Student: The target is a DUF3850 domain-containing protein, with this sequence: MEHFLKIQPQYFEEVRNGNKSFEIRKNDRDFKVGDTLYLQEYNPLAQEYTGEVVKREITYITNYAQQENYIVMAIV

The starting minibinder is: DELKEMKEFANFVSEFIEKLEKEKDAAKLLYEFIKEAKEAAKNNATLQQMVEAIVYASALKIIRSGKITKKAARKFLKNMLFVFEDFIDDLENQ

The two are predicted to dock like this:
């Protein structure tokens, strides 16, 4: 499956350069190991996407079933 | 509240990054961090789960490699800091 997520520019850069290899998100959709994340650089002050995107694969996820809690995803 | 506890944990990580710059034994610091991070998170089930997941997925990998360098420890601590700061910003921006 493919998921499209917003990420602010300062953290986008750290994902792109390999320094940030996890995502913590609300478990509000069916994230699974092997799914693709498209992290879309989004500037909240300008309220616009910059046009930059980074593609990552989920390689590890917490085994969490409840929708209102948070999960940790390892990404490559 | 969740946001306050997440900010306190991010500050805790920042303090360990500073300690790493002064510590000669990177392995000692990494083991100390793991122990103290689990203790800091023990009363918040959500935070505990997040810390354990990151430790399991990355810190243990560094330890099992047999080469616990200052560079590897720094990268791990910075990774954890960026992850929590990003999450904190998401909570603040809704």
């Amino acid at each position: 499956m493919e998921h499209f997520l917003k990420i602010q520019p300062q953290y986008f850069e750290e994902v792109r350069n390999g320094n940030k290899s996890f995502e913590i998100r609300k478990n509000d959709r069916d994230f699974k190991v092997g799914d693709t994340l498209y992290l879309q650089e989004y500037n909240p002050l300008a309220q616009e996407y910059t046009g930059e995107v980074v593609k990552r694969e989920i390689t590890y996820i917490t085994n969490y079933a409840q929708q209102e809690n948070y999960i940790v995803m390892a990404i490559v | 509240d969740e946001l306050k506890e997440m900010k306190e944990f991010a500050n805790f990580v920042s303090e360990f990054i500073e300690k790493l710059e002064k510590e000669k034994d990177a392995a000692k610091l990494l083991y100390e961090f793991i122990k103290e991070a689990k203790e800091a998170a023990k009363n918040n089930a959500t935070l505990q789960q997040m810390v354990e997941a990151i430790v399991y997925a990355s810190a243990l990998k560094i330890i099992r490699s047999g080469k616990i360098t200052k560079k590897a420890a720094r990268k791990f601590l910075k990774n954890m800091l960026f992850v929590f700061e990003d999450f904190i910003d998401d909570l603040e921006n809704q």

Tutor: All the structures and binding effects discussed here are predictions, and none is a measurement.

Student: With the starting binder as the template, what does Asp86Ser do?

Tutor: It is predicted to impair binding. Asp86, on binder helix 4, lies against target Tyr11 and Lys20 and forms a salt bridge with the lysine, though it also sits near the like charge of target Glu23. The serine design has no reliable placement on the target. Losing the salt bridge may cost more than relieving the repulsion gains.

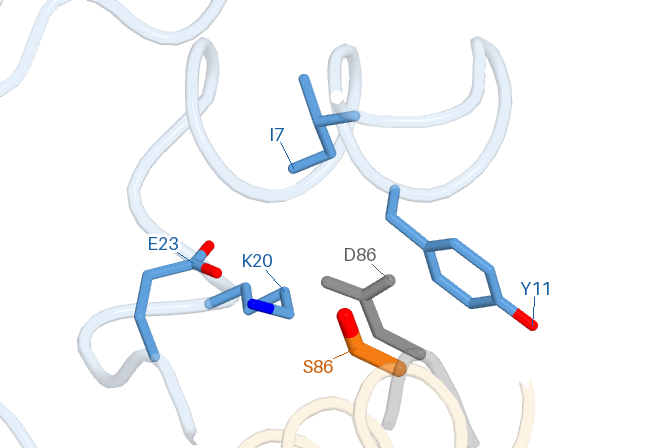
Asp86Ser is overlaid on the template's pose, with the old side chain gray, the new one orange, and target Ile7, Tyr11, Lys20 and Glu23 blue. Throughout, dashed lines are the polar contacts of just the one model drawn; the text counts only contacts that most of the models share.

Student: What about Tyr56Phe + Asp86Ala?

Tutor: That design scores below the template, and its docking is uncertain. Tyr56, on binder helix 3, rests against target Tyr60. Phenylalanine keeps the ring without the hydroxyl, while alanine removes the charge that pairs with target Lys20. The lost charge is a plausible cause, but either substitution could contribute.

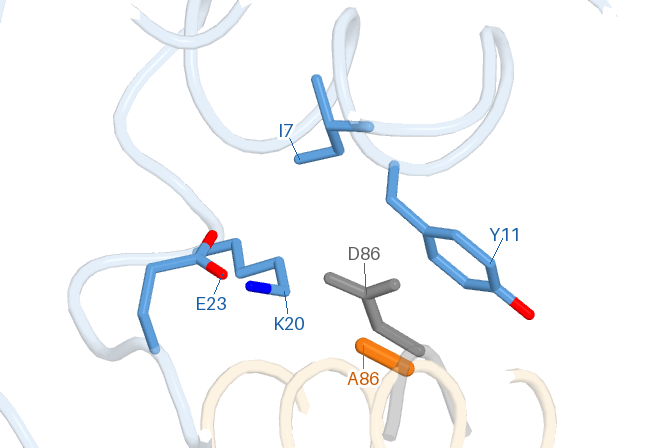
Asp86Ala is overlaid on the template's pose beside target Ile7, Tyr11, Lys20 and Glu23.

Student: How does Phe87Tyr fare?

Tutor: Predicted binding is impaired. Phe87, on binder helix 4, nestles against target Ile24 and Tyr70. No dependable arrangement emerges with tyrosine, perhaps because its hydroxyl would have to shed water in a largely nonpolar contact.

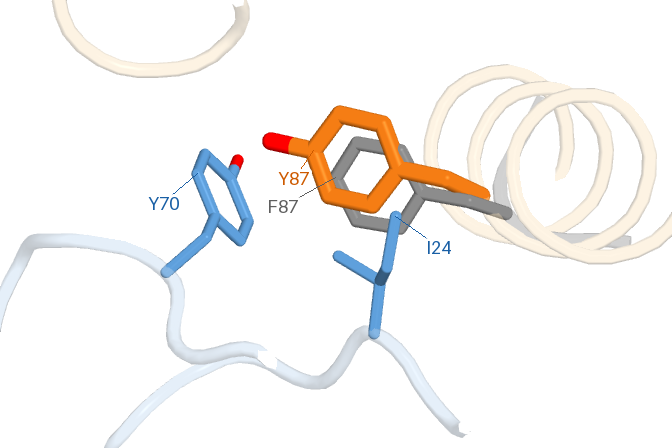
Phe87Tyr is superimposed on the template's pose near target Ile24 and Tyr70.

Student: And Met50Ile + Leu91Trp?

Tutor: The pair scores below the template. Binder Met50 reaches from helix 3 to target Ile24, Tyr70 and Val72, and binder Leu91 meets the same tyrosine from helix 4. The new contacts cannot be assigned reliably. A stiffer, branched isoleucine or a bulky tryptophan could disturb this patch, but their effects are not separated.

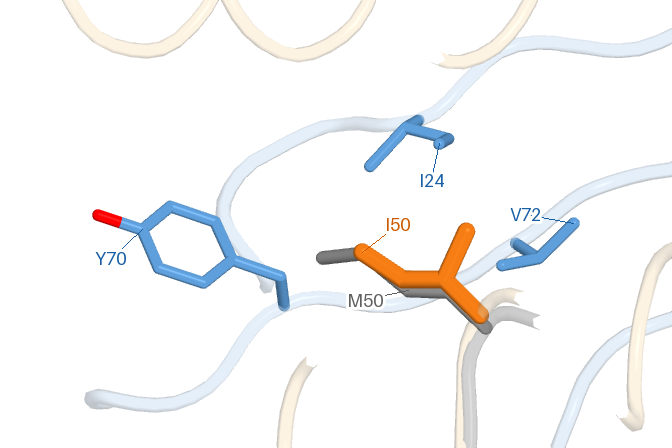
Met50Ile is overlaid on the template's pose with target Ile24, Tyr70 and Val72.

Student: What happens with Asn79Ser + Phe82Tyr?

Tutor: Together they are predicted to impair binding. On binder helix 4, Asn79 hydrogen-bonds to target Ser21, including its backbone, and Phe82 leans on target Glu14 and Lys20. Where the altered binder sits is unclear. Serine may be too short to keep those bonds, or the tyrosine hydroxyl may fit poorly.

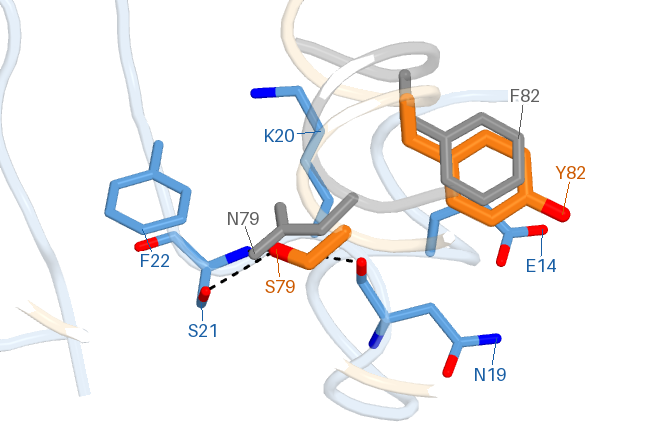
Asn79Ser + Phe82Tyr is shown with target Glu14, Asn19, Lys20, Ser21 and Phe22.

Student: What about Ser58Glu + Asp86Ser?

Tutor: This design scores below the template and finds no convincing position. Ser58, on binder helix 3, touches target Phe22, so glutamate would bring a charge beside a nonpolar ring. However, Asp86Ser is unfavorable alone, so the glutamate's own effect is unknown. The starting binder remains the template.

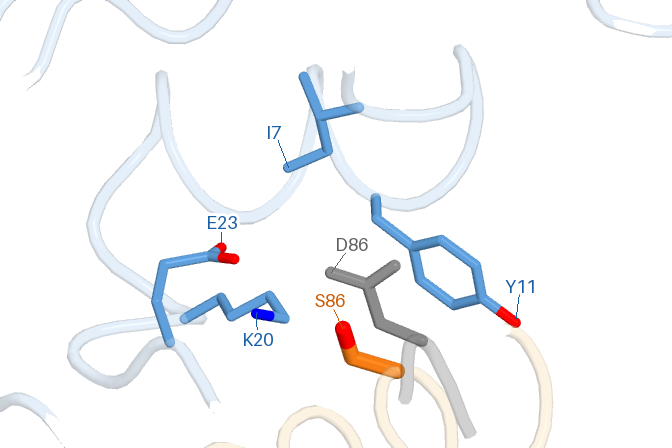
Asp86Ser is shown with target Ile7, Tyr11, Lys20 and Glu23.

Student: What does Val83Thr do?

Tutor: It is predicted to improve binding greatly, and this design becomes the template. Val83, on binder helix 4, contacts target Lys20, Phe22 and Ile24. Threonine keeps the Phe22 and Ile24 contacts, while binder Asn79 now rests against target Lys20. Threonine has nearly valine's shape, with a hydroxyl replacing a methyl, which may suit a boundary between nonpolar and polar surface. The modest contact changes do not explain the size of the gain.

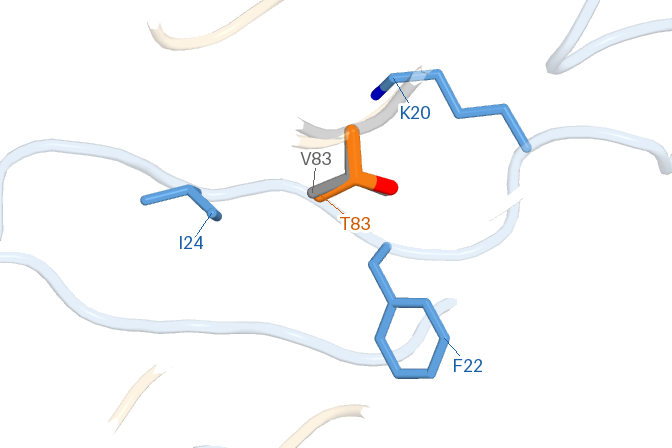
Val83Thr is shown with target Lys20, Phe22 and Ile24.

Student: How does Thr46Val compare?

Tutor: It scores about level with the template and is not kept. Thr46, on binder helix 3, only grazes target Tyr70, and valine makes no consistent contact, so there seems little to gain or lose.

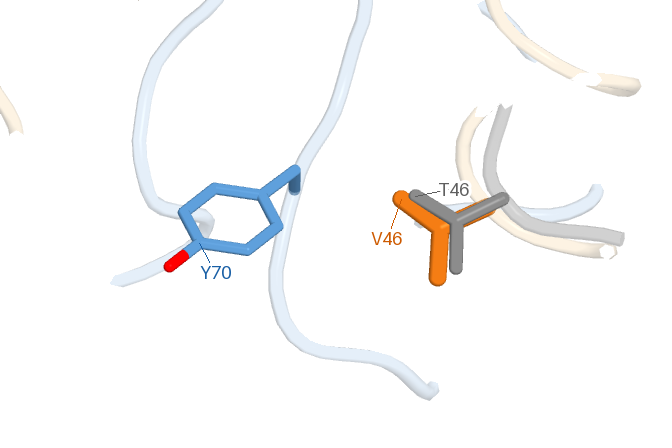
Thr46Val appears beside target Tyr70.

Student: And Tyr56Lys?

Tutor: That scores far below the template. Binder Tyr56 lies against target Tyr60, whereas the lysine design cannot be placed with confidence. A flexible, charged chain is probably a poor replacement for a broad aromatic surface.

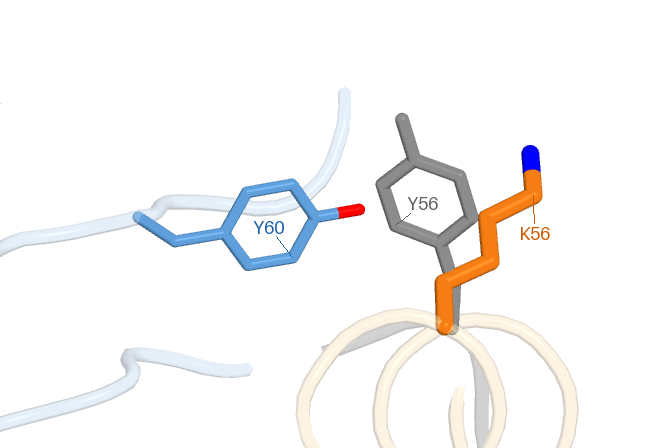
Tyr56Lys is overlaid on the template's pose next to target Tyr60.

Student: What is the effect of Phe82Arg?

Tutor: It is predicted to impair binding severely. In this template, binder Phe82 covers target Glu14, Asn19 and Lys20. Arginine could in principle pair with the glutamate, but no trustworthy complex emerges. The ring's packing may be what matters, and a positive charge could also repel target Lys20.

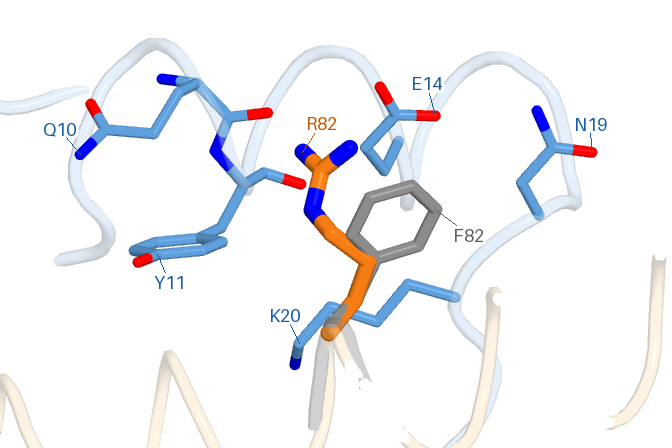
Phe82Arg is superimposed on the template's pose among target Gln10, Tyr11, Glu14, Asn19 and Lys20.

Student: What about Phe82Pro?

Tutor: The design falls far below the template, with no settled binding mode. Proline removes the aromatic ring that covers target Glu14, Asn19 and Lys20. It also lacks the backbone hydrogen needed for helical bonding, so it may distort binder helix 4.

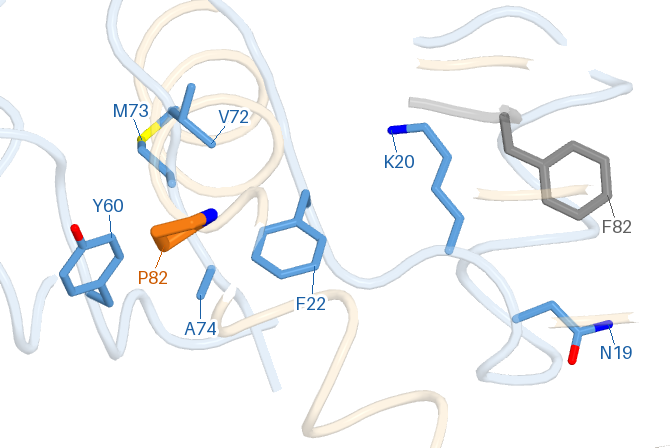
Phe82Pro is overlaid on the template's pose, with target residues including Asn19, Lys20, Phe22 and Tyr60.

Student: How does Thr83Gln fare?

Tutor: Predicted binding is sharply impaired. Binder Thr83 fits against target Phe22 and Ile24, while glutamine leaves the docking unresolved. Taken with valine, this suggests that polarity alone is insufficient and that the site prefers a compact side chain with a small polar group.

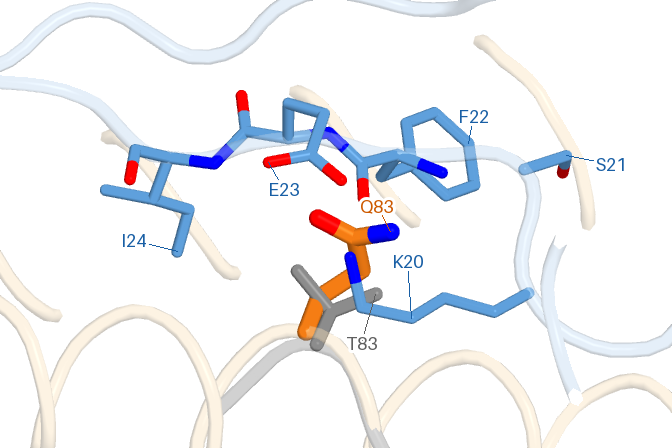
Thr83Gln is overlaid on the template's pose along target Lys20, Ser21, Phe22, Glu23 and Ile24.

Student: What happens with Met50Thr + Ala57Val?

Tutor: The pair scores above the template, and both substitutions are carried forward. Binder Thr50 keeps methionine's contacts with target Ile24 and Val72 but loses Tyr70. Binder Ala57 touches only target Phe22, whereas valine also reaches Tyr60 and Ala74.

Elsewhere on helix 3, binder Gln49 gains packing and a hydrogen bond with target Thr62, binder Ala53 trades target Val72 for Tyr60, and binder Ser58 leaves target Phe22. Valine may fill spare nonpolar space, but neither substitution is assessed alone, so the credit belongs to the pair.

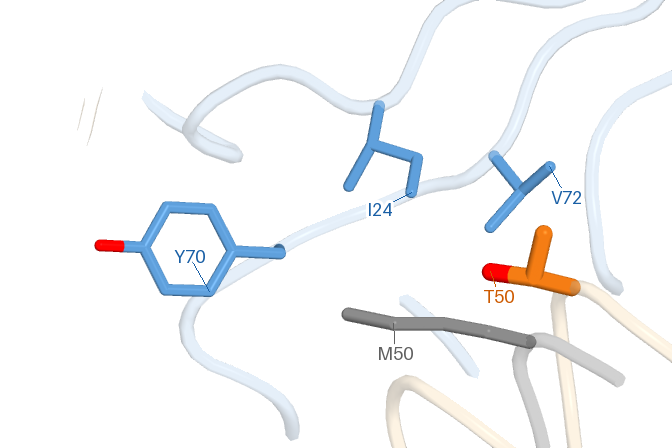
Met50Thr is shown with target Ile24, Tyr70 and Val72.

Student: And Ile54Phe?

Tutor: It is predicted to improve binding and joins the template. Both side chains meet target Phe22 from binder helix 3, and an aromatic partner may match that ring better. The surroundings adjust too. Binder Glu2 reaches target Tyr70, and binder Gln49 touches target Ala65 and exchanges its hydrogen bond to target Thr62 for one to the backbone of Val72. Binder Thr50 loses target Ile24. The gain may partly reflect this wider resettling.

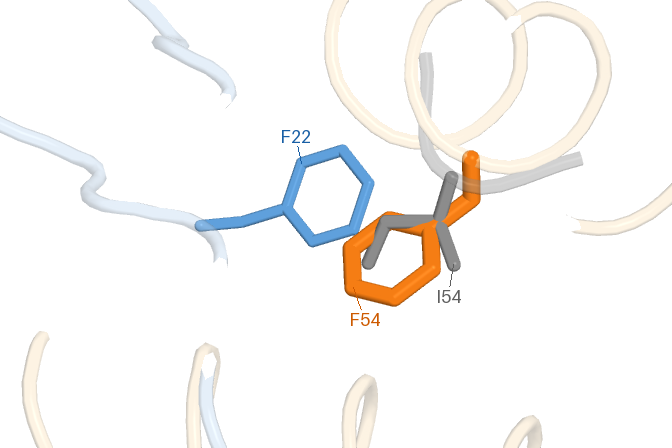
Ile54Phe appears beside target Phe22.

Student: What does Phe87Ile do?

Tutor: It scores far below the template. Binder Phe87 spans target Ile24 and Tyr70, and with isoleucine the binder's position becomes uncertain. Since tyrosine is also unfavorable here, the site seems to need both the reach of a ring and a nonpolar tip.

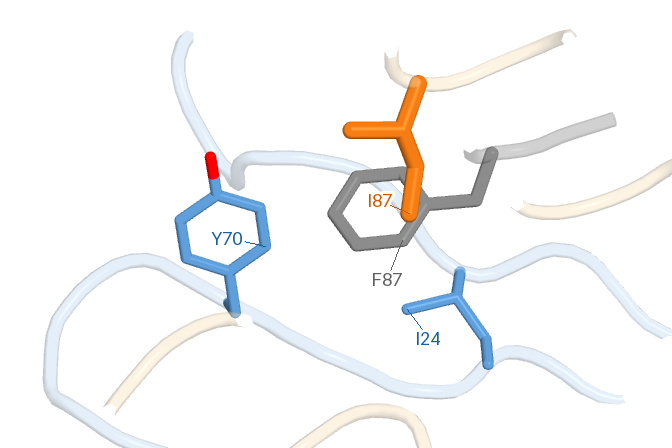
Phe87Ile is shown with target Ile24 and Tyr70.

Student: How about Phe82His?

Tutor: This is predicted to impair binding greatly. Where binder Phe82 contacts target Glu14, Asn19 and Lys20, histidine retains only Lys20. The binder shifts, and its helix 3 suffers: Gln49 loses its hydrogen bond to the target Val72 backbone, Thr50 leaves that valine, and Glu52 loses its hydrogen bond to target Tyr64. A smaller, more polar ring apparently cannot hold the binder in the same position.

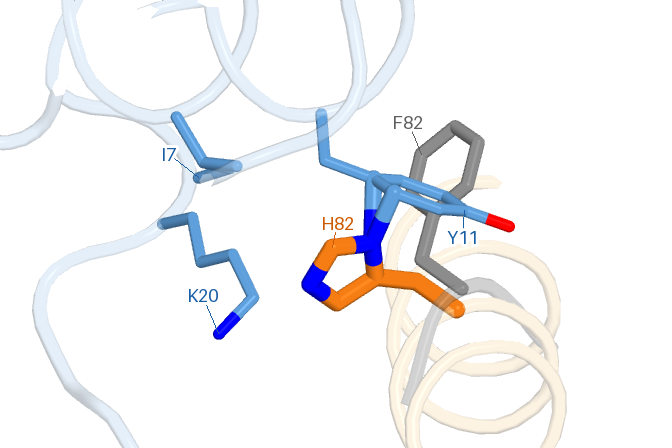
Phe82His is shown with the template overlaid on the new pose, near target Ile7, Tyr11 and Lys20.

Student: What is the result of Ala53Phe?

Tutor: The design scores far below the template. Ala53, on binder helix 3, sits against target Phe22 and Tyr60. Phenylalanine keeps these and adds target Ile61, Thr62, Val72, Met73 and Ala74, while binder Gln94 gains a hydrogen bond to target Tyr70. However, binder Glu2, Ala45 and Gln49 lose their packing with target Tyr70, Glu68 and Thr62, respectively. The large ring may act as a wedge, touching more residues while spoiling the overall fit.

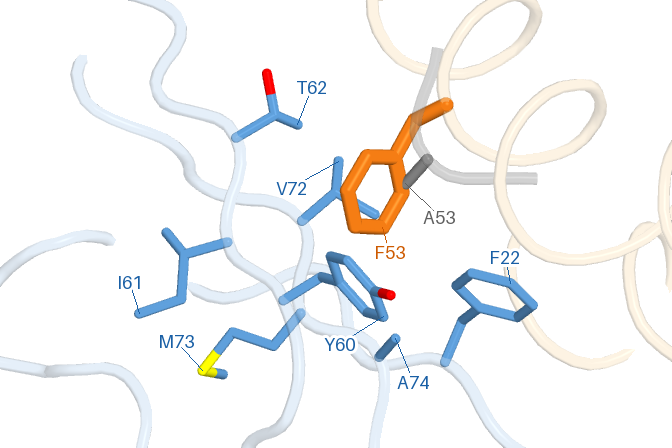
Ala53Phe is shown among target Phe22, Tyr60, Ile61, Thr62, Val72, Met73 and Ala74.

Student: And Asn93Glu?

Tutor: Predicted binding is essentially unchanged, so the template stays. Asn93, near the end of binder helix 4, just brushes target Gln8, and glutamate forms a hydrogen bond with it. Such a peripheral bond may do little more than replace one to water.

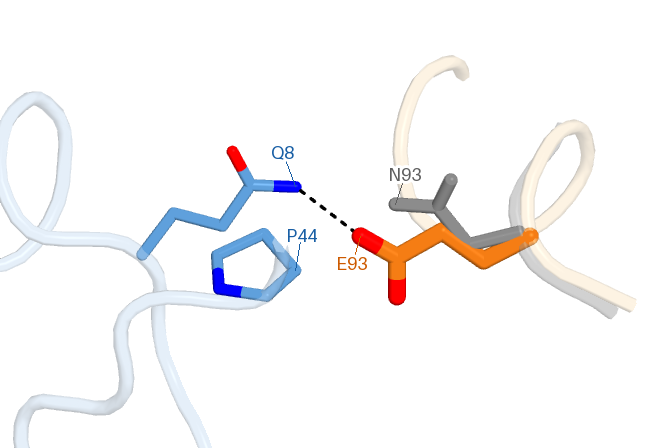
Asn93Glu is shown with target Gln8 and Pro44.

Student: Which design comes out best overall?

Tutor: The one carrying Met50Thr + Ile54Phe + Ala57Val + Val83Thr, which scores far above the start and has a confidently predicted interface. Its sequence is: DELKEMKEFANFVSEFIEKLEKEKDAAKLLYEFIKEAKEAAKNNATLQQTVEAFVYVSALKIIRSGKITKKAARKFLKNMLFTFEDFIDDLENQ

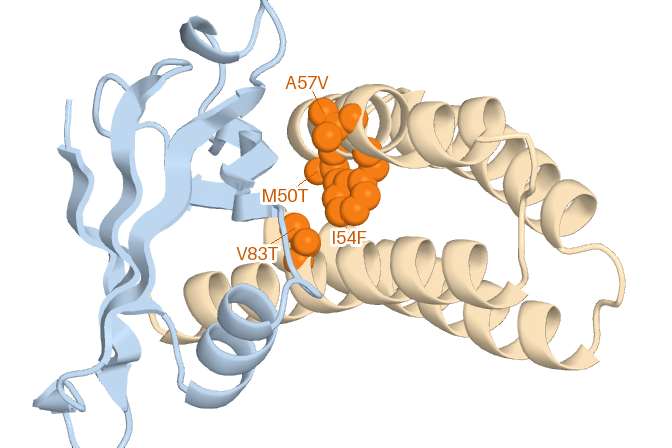
The whole final complex is shown with the target pale blue, the binder pale orange, and the side chains that differ from the start as orange spheres.

Student: So what does this target want from a binder?

Tutor: The predictions favor two helices fitted closely over the target's strand residues Phe22, Ile24, Tyr60, Tyr70 and Val72. On binder helix 3, they favor Phe54 against target Phe22, Tyr56 against target Tyr60, a small alanine at 53, and Thr50 together with Val57. Binder Gln49 adds hydrogen bonds to the target backbone at Tyr70 and Val72, and binder Glu52 bonds to target Tyr60 and Tyr64.

On binder helix 4, they favor a compact, polar threonine at 83, phenylalanine at both 82 and 87, and Asp86 paired with target Lys20. Hydrogen bonds from binder Asn79 to target Ser21, and from binder Glu85 and Asp89 to target Tyr11, complete that side, though their individual worth is untested.

In the binder, the predictions argue against bulk at 53, a long side chain at 83, lysine at 56, losing the charge at 86, and replacing the phenylalanine at 82 or 87, even with another ring.